Redesigning a nanobody against an ASCH domain protein

The target is an ASCH domain-containing protein from Chlorobiaceae: MDFSEFVLAFHEQIKVGSIFRNPKKGDSTVMSVKNGKVRYKREESNFYISIEVLYQAYSTFIGRKMSTKDLKAYKPEIFDQNGTPPGHGCNTTFLLCVLVEMNLARSIEGKGVSGDPFFVIIDSY

The starting binder is this nanobody: EVQLLESGGGLVQAGDSLRLSCAASGRTSSIKTMGWFRQAPGKEREFVAAIRLIRGSTYYADSVKGRFTISRDNAKNTVYLQMNSLKPEDTAIYYCAAIRAIITTPDIRDSDIDYWGQGTQVTVSS

A model of the two together, with the target as the first chain:
Amino acid sequence: MDFSEFVLAFHEQIKVGSIFRNPKKGDSTVMSVKNGKVRYKREESNFYISIEVLYQAYSTFIGRKMSTKDLKAYKPEIFDQNGTPPGHGCNTTFLLCVLVEMNLARSIEGKGVSGDPFFVIIDSY
Amino acid sequence: EVQLLESGGGLVQAGDSLRLSCAASGRTSSIKTMGWFRQAPGKEREFVAAIRLIRGSTYYADSVKGRFTISRDNAKNTVYLQMNSLKPEDTAIYYCAAIRAIITTPDIRDSDIDYWGQGTQVTVSS
Repeated sequence: MDFSEFVLAFHEQIKVGSIFRNPKKGDSTVMSVKNGKVRYKREESNFYISIEVLYQAYSTFIGRKMSTKDLKAYKPEIFDQNGTPPGHGCNTTFLLCVLVEMNLARSIEGKGVSGDPFFVIIDSY
Repeated sequence: EVQLLESGGGLVQAGDSLRLSCAASGRTSSIKTMGWFRQAPGKEREFVAAIRLIRGSTYYADSVKGRFTISRDNAKNTVYLQMNSLKPEDTAIYYCAAIRAIITTPDIRDSDIDYWGQGTQVTVSS
């Protein structure tokens, strides 16, 4: 789907107050969606990611496997706490959860360990 | 509060089919996922199947894949478990379960559950 379609689908399917069960442990709660940016809370910390960045990752990996490792390499300033400037690793699993909820991927797979990171296969249709 | 009421359990023979129902009442709009767990005598309660209510995505334990099908009727706030090709090993108390969080992995644990039903007995004789 194109960006305009993705934004409309996102607003329809991802609501403020939505609680995602993270693949390893804990929850991510959508706190606000304002000016094209999502604020979500994980434990006591808030994180931000733009809907545009979610789309850019989706469109780049459409029809392919996309892991948390792939995301850190793709945009370390968003996804990698060791990036320059540093991003946040929590953004990787949040994106995976969003794509599964939007039915753009079936489920999060992998064990979330070195050599077997969490991943999705993004549907091409 | 949410209340879950299971029905459809019973005694059947191996190879038979059975359909369980679970009706949710109360503040059902907060429920994102519903499913089934089971507990056989002397064993821990284990995951069987789950369905995301809005999206319709399904998850199954490996032991029931291809034999059991979970479905939903959102108008009735009800989920169903169609159990085909039943085996004596399927004998258990089947519990309906409801979750307020969105589940995105196939690994659904007892600790993920916010509401439990009282359970319905399924007995499969050989």

The site on the target includes a strand running from Ser18 to Arg21, the loop after it, a helix bearing Cys97, Val100 and Glu101, and a loop from Asn103 to Lys111. The nanobody's CDR3 pairs backbone to backbone with the strand and reaches across to Ile108, while CDR2 meets the end of the helix. Residues are numbered sequentially along each chain, with no antibody scheme.

Every structure and verdict on binding here comes from computer prediction, with nothing measured. Each candidate makes one change to the best design so far, the template, and is compared with it.

We begin in CDR3 with Thr105→Glu. Here's the deal with this variant: it is predicted to bind much worse. The threonine lies against the target's Pro23 and Ile108, and glutamate still touches both, so no lost contact explains the drop. A charge may simply be costly between these nonpolar neighbours.

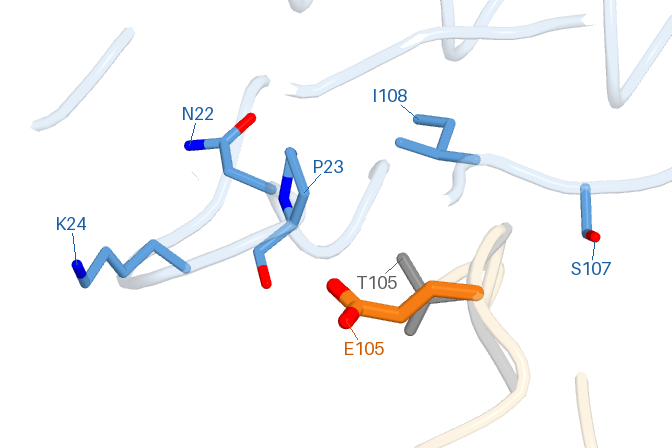
Thr105→Glu near target Pro23 and Ile108, with the old side chain in gray, the new one in orange and target residues in blue. Throughout, dashed lines are the polar contacts of just the one model drawn; only those that persist from model to model count as bonds in the text.

For Tyr59→Phe in CDR2, the model expects binding to hold, and the template stays. Tyrosine only grazes the target's Val100, Arg106 and Ser107, and phenylalanine makes no lasting contact. The binder's Arg52 lets go of target Val100 and Asn103, while its Asp114 gains a salt bridge to target Arg21. The hydroxyl appears dispensable.

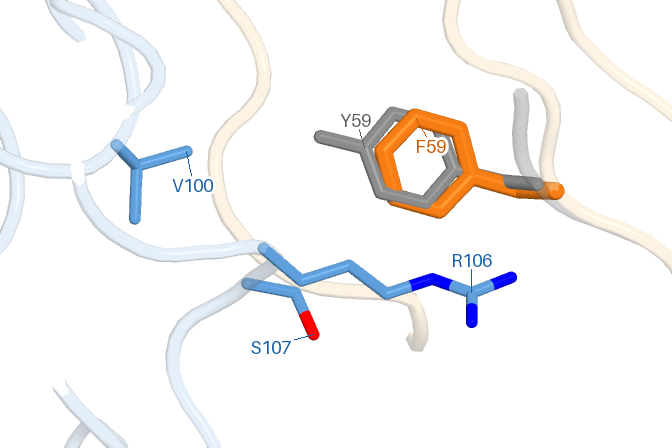
Tyr59→Phe beside target Val100, Arg106 and Ser107.

With Ile103→Gly in CDR3, the predicted interaction suffers badly. Isoleucine rests against the target's Arg21, and without it the model cannot place the nanobody reliably. Glycine removes the side chain and frees the backbone, probably loosening a stretch that has to line up with the target's strand.

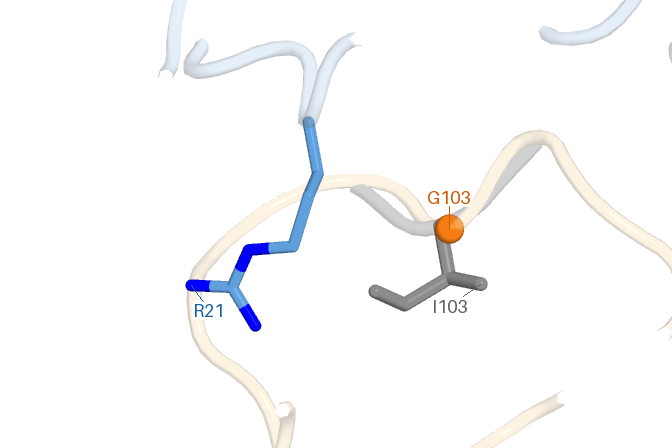
Ile103→Gly next to target Arg21.

Our calculations indicate that Ile102→Val, one position earlier, disfavors complex formation. Both residues make backbone hydrogen bonds with the target's Ile19 and Arg21 and touch Phe20 and Glu101. Around target Arg21, the binder gains a salt bridge from Asp114 and loses packing from Asp112. These shifts offer no clear explanation, though the smaller valine may fill its space less snugly.

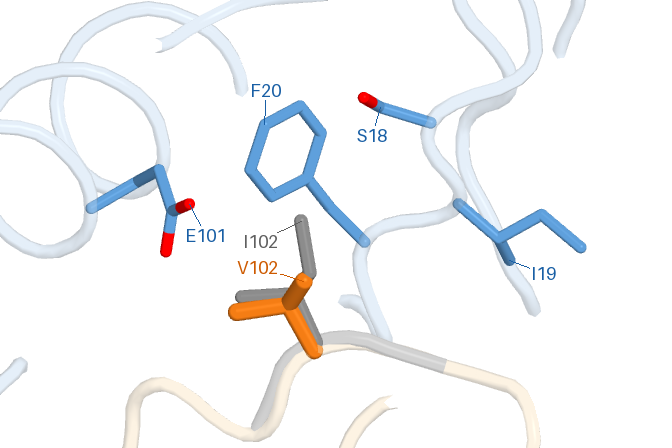
Ile102→Val among target Ile19, Phe20 and Glu101.

Next is Arg52→Thr in CDR2, and this variant is predicted to bind better. Arginine hydrogen-bonds to the target's Asn103 and Val100 backbone, leans on Val100 and forms a salt bridge with Glu101. Threonine has no consistent contact at all. Elsewhere, binder Thr105 gains a hydrogen bond to the target's Ile108 backbone and binder Asp114 pairs with target Arg21, while some packing by binder Arg55, Ile103 and Thr105 fades. Perhaps removing the bulky arginine lets the loops settle more comfortably. This candidate becomes the template.

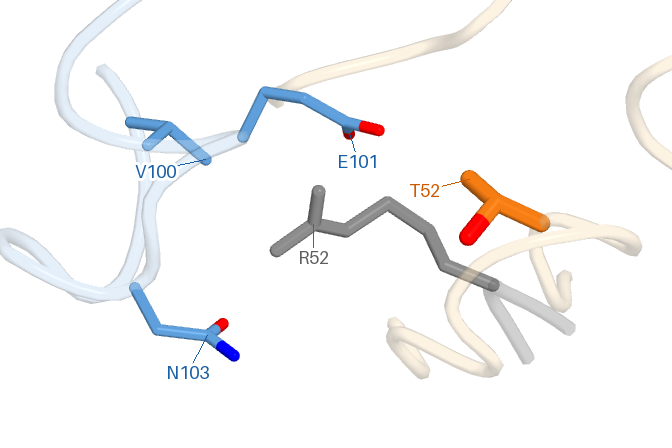
Arg52→Thr near target Val100, Glu101 and Asn103.

For Ala101→Tyr in CDR3, the model expects binding to fall sharply. The alanine's methyl group sits against the target's Ile19 and Arg21, and with tyrosine no dependable arrangement of the complex emerges. There is probably too little room for a ring so close to the paired backbones.

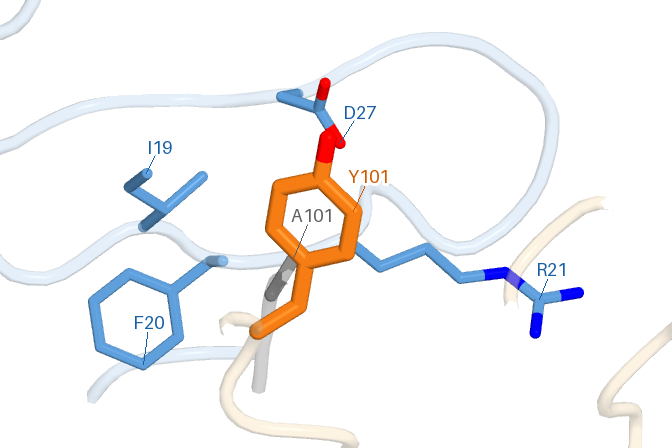
Ala101→Tyr with target Ile19, Arg21 and Asp27.

The modelled interaction with the Arg55→Gly variant is far poorer. In the current template, this CDR2 arginine lies along the target's Glu101, and the glycine version fails to dock convincingly. A long, positive side chain seems well suited to this acidic spot at the end of the helix.

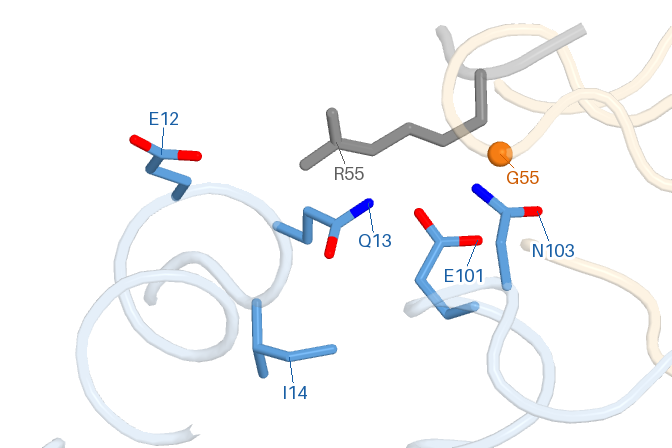
Arg55→Gly near target Gln13, Glu101 and Asn103.

Our calculations indicate that Arg55→His strongly disfavors the complex. Histidine keeps touching the target's Glu101 and even hydrogen-bonds to it. Binder Ile103 and Asp112 gain packing against target Arg21, but binder Tyr59 parts from target Ser107 and binder Thr105 from target Ile108. A shorter, mostly neutral side chain apparently cannot stand in for arginine.

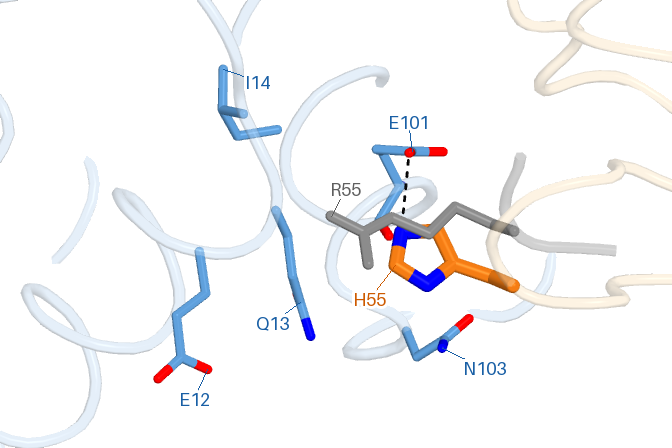
Arg55→His near target Gln13, Glu101 and Asn103.

Here's the story with Asp112→Phe, late in CDR3: predicted binding improves. Aspartate's only steady link in this template is a backbone hydrogen bond to the target's Arg21. Phenylalanine keeps it and adds packing against that arginine, a familiar partner for aromatic rings. Binder Ile103 also returns to Arg21, binder Pro106 meets target Glu109, and binder Arg109 hydrogen-bonds to the target's Pro23 backbone. The change joins Thr52 in the template.

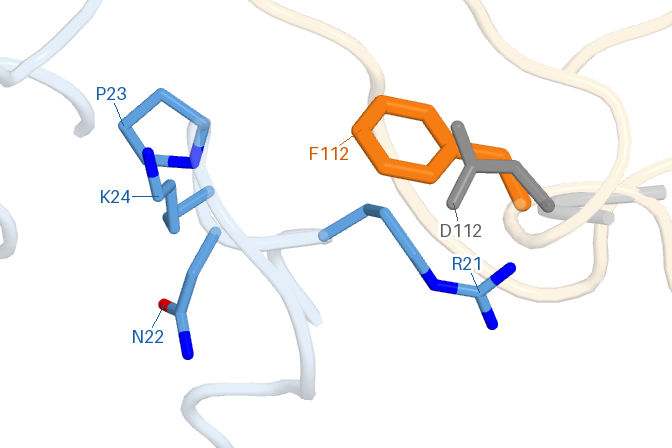
Asp112→Phe beside target Arg21 through Lys24.

For Arg55→Asn, the model expects a steep fall in binding. In the updated template, this arginine touches the target's Gln13 and Glu101, engaging the latter through a salt bridge and a hydrogen bond to its backbone. Asparagine merely brushes Glu101 and Asn103, and binder Thr105 loses its packing against target Ile108. Like glycine and histidine, it lacks arginine's reach and dependable charge, which may explain all three results.

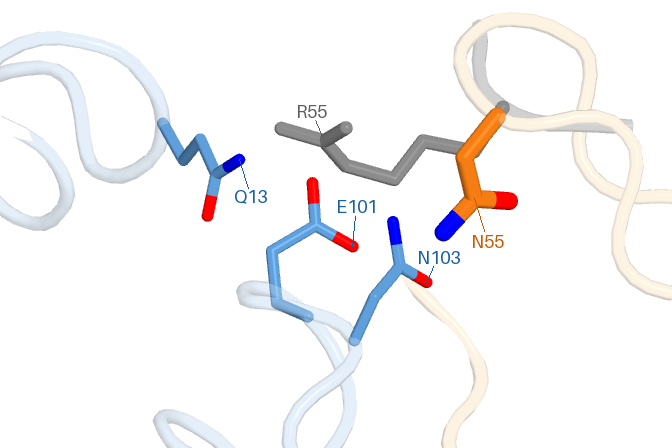
Arg55→Asn with target Gln13, Glu101 and Asn103.

The predicted interaction is essentially unaffected by Ile99→Thr, near the start of CDR3. Either side chain only skims the target's Arg21, so a more polar residue probably matters little at this fringe position. The template keeps isoleucine.

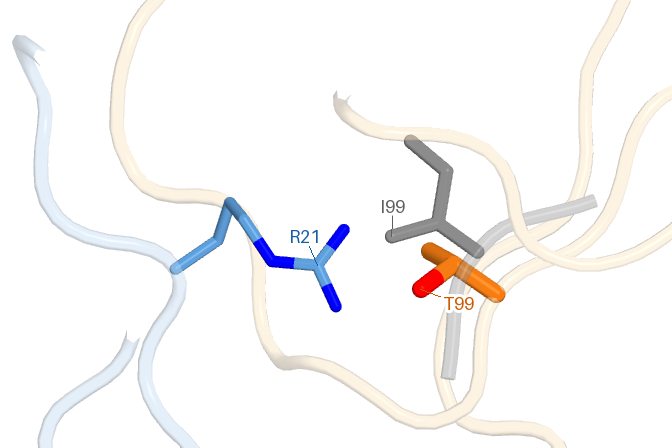
Ile99→Thr near target Arg21.

Our calculations indicate that Arg109→Phe in CDR3 works heavily against complex formation. The arginine hydrogen-bonds to the backbone of the target's Pro23 and Lys24, and with phenylalanine the model finds no placement it trusts. Backbone carbonyls need hydrogen-bond donors, which a phenyl ring cannot supply.

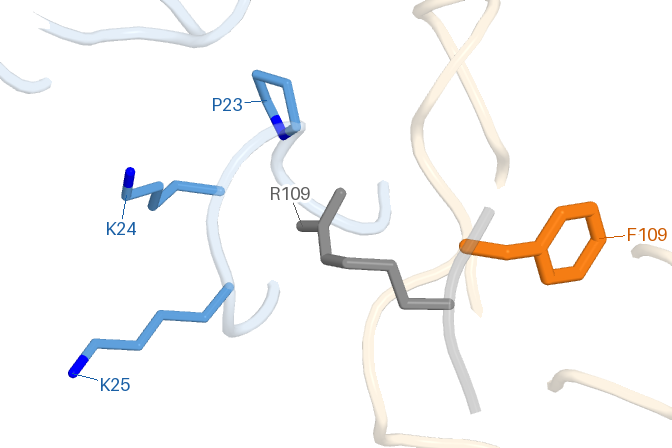
Arg109→Phe overlaid on the template's pose, beside target Pro23, Lys24 and Lys25.

Back in CDR2, the Ser57→Arg variant is predicted to bind better. Serine hydrogen-bonded to the target's Asn103 in the starting design but has no stable partner by now. Arginine stretches over the target's Val100 and forms a salt bridge with Glu101. This recovers contacts that binder Arg52 once made, perhaps from a more comfortable angle. Arg57 is carried forward with Thr52 and Phe112.

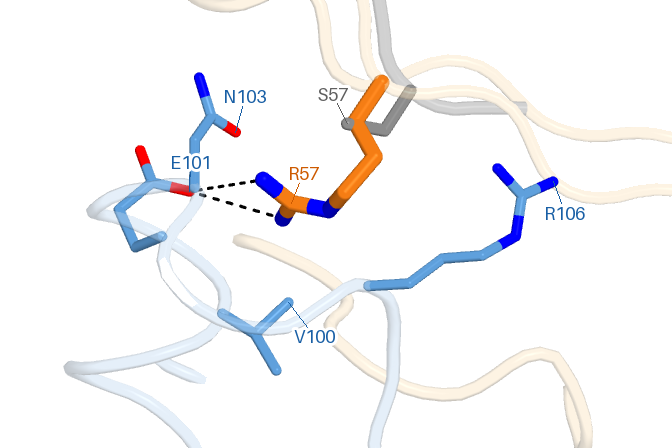
Ser57→Arg near target Val100, Glu101 and Asn103.

For Phe112→Tyr, the model expects binding to fall. Tyrosine keeps the backbone bond and packing with the target's Arg21 and adds a hydrogen bond to the Pro23 backbone, while binder Tyr59 gains one to the target's Arg106 backbone. However, binder Ile103, Thr105 and Pro106 come away from target Arg21, Pro23 and Glu109, respectively. Fitting in the hydroxyl may nudge CDR3 out of its better position.

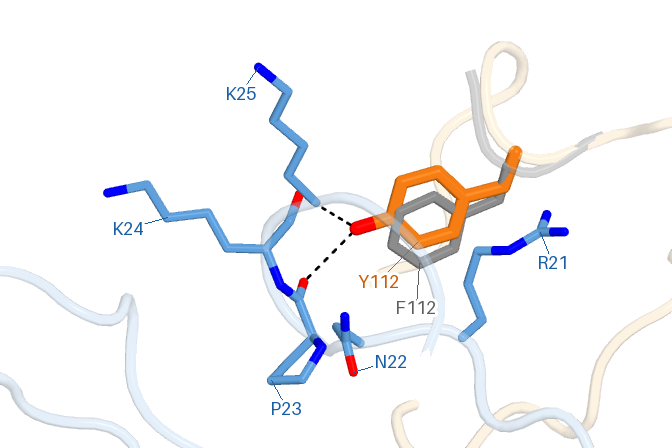
Phe112→Tyr beside target Arg21, Pro23 and Lys24.

With Tyr59→Gly, the computed interaction suffers greatly. The tyrosine's light touch on the target's Val100, Arg106 and Ser107 disappears. So do binder Thr105's hydrogen bond to the target's Ile108 backbone and binder Asp107's salt bridge to target Lys111. Since phenylalanine was tolerated here, the ring may matter mainly as a support for CDR3.

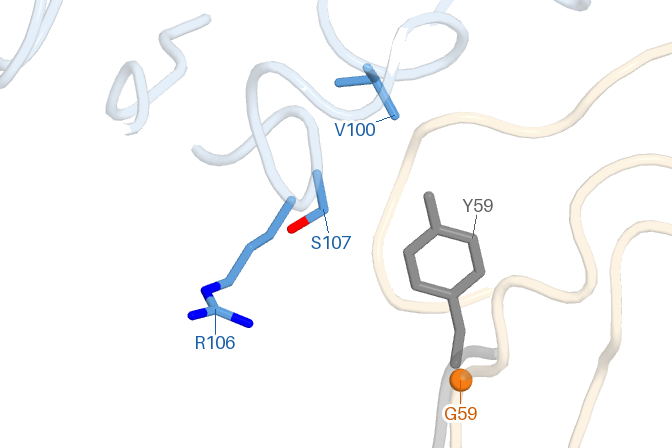
Tyr59→Gly beside target Val100, Arg106 and Ser107.

Our calculations indicate that Thr104→Asn in CDR3 disfavors binding. Threonine nestles among the target's Cys97, Val100 and Ile108 and pairs with the Ile108 backbone. Asparagine retains the rest but loses Cys97. Binder Thr105 also slips off target Pro23, although binder Arg55 regains a salt bridge with target Glu101. This greasy hollow probably prefers threonine's methyl group to a polar amide.

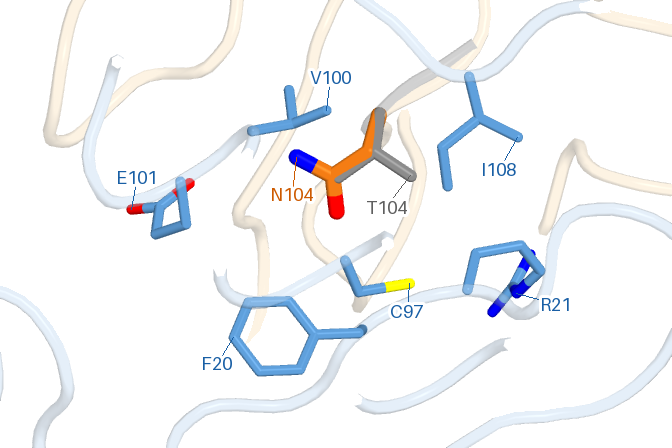
Thr104→Asn among target Cys97, Val100 and Ile108.

Here's the deal with Phe112→Leu: it is predicted to bind worse. Leucine preserves the backbone bond to the target's Arg21 but no longer rests against that residue. As with tyrosine, binder Ile103, Thr105 and Pro106 lose packing while binder Tyr59 bonds to the target's Arg106 backbone. Taken with the aspartate and tyrosine results, this suggests that a flat ring without a polar tip fits best.

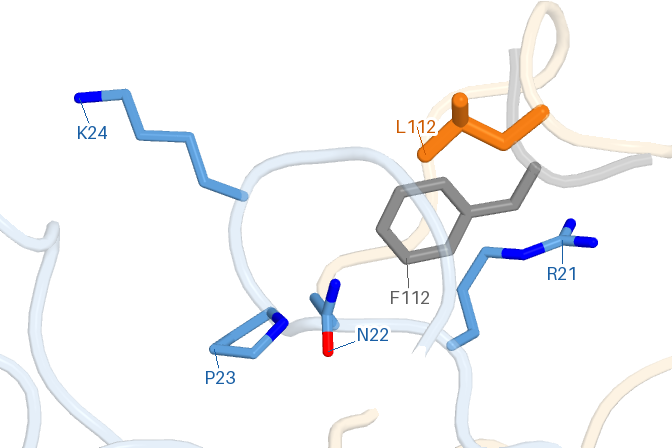
Phe112→Leu beside target Arg21 through Lys24.

The best design overall combines Arg52→Thr, Asp112→Phe and Ser57→Arg. It is predicted to bind far better than the starting nanobody, and its interface is modelled with confidence.

Its sequence is: EVQLLESGGGLVQAGDSLRLSCAASGRTSSIKTMGWFRQAPGKEREFVAAITLIRGRTYYADSVKGRFTISRDNAKNTVYLQMNSLKPEDTAIYYCAAIRAIITTPDIRDSFIDYWGQGTQVTVSS

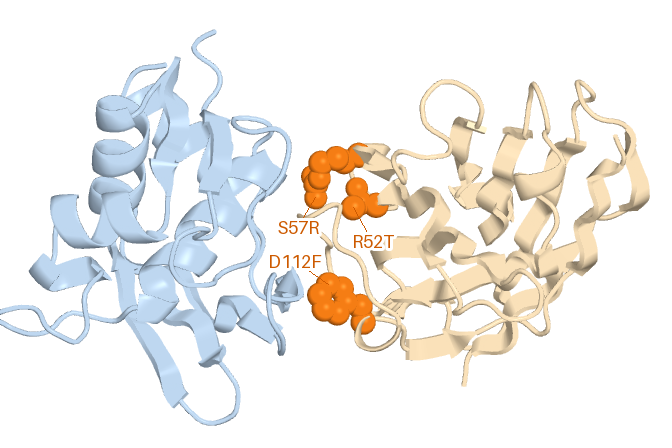
The final complex, with the target in pale blue, the nanobody in pale orange and the side chains that differ from the start as orange spheres.

For this target, the predictions favor a CDR3 that lies closely along the strand and reaches the nonpolar patch beside it. On the binder, that means a small alanine at 101, isoleucines at 102 and 103, and threonines at 104 and 105, with backbone hydrogen bonds to the target's Ile19, Arg21 and Ile108. The target's Arg21 is a hub, best served by phenylalanine at binder position 112, with binder Asp114 supplying a salt bridge. Binder Arg109 provides hydrogen-bond donors for the backbone of the adjoining target loop.

In CDR2, the predictions favor arginines at 55 and 57 facing the target's Glu101, threonine over arginine at 52, and an aromatic ring at 59. They argue against bulk at binder position 101, a smaller side chain at 102, an amide at 104, a negative charge at 105, glycine at 59 or 103, and giving up the arginine at 55 or 109. At 112, both tyrosine and leucine fall short of phenylalanine. An extra hydrogen bond is no guarantee of better predicted binding, especially when CDR3 loses packing in exchange.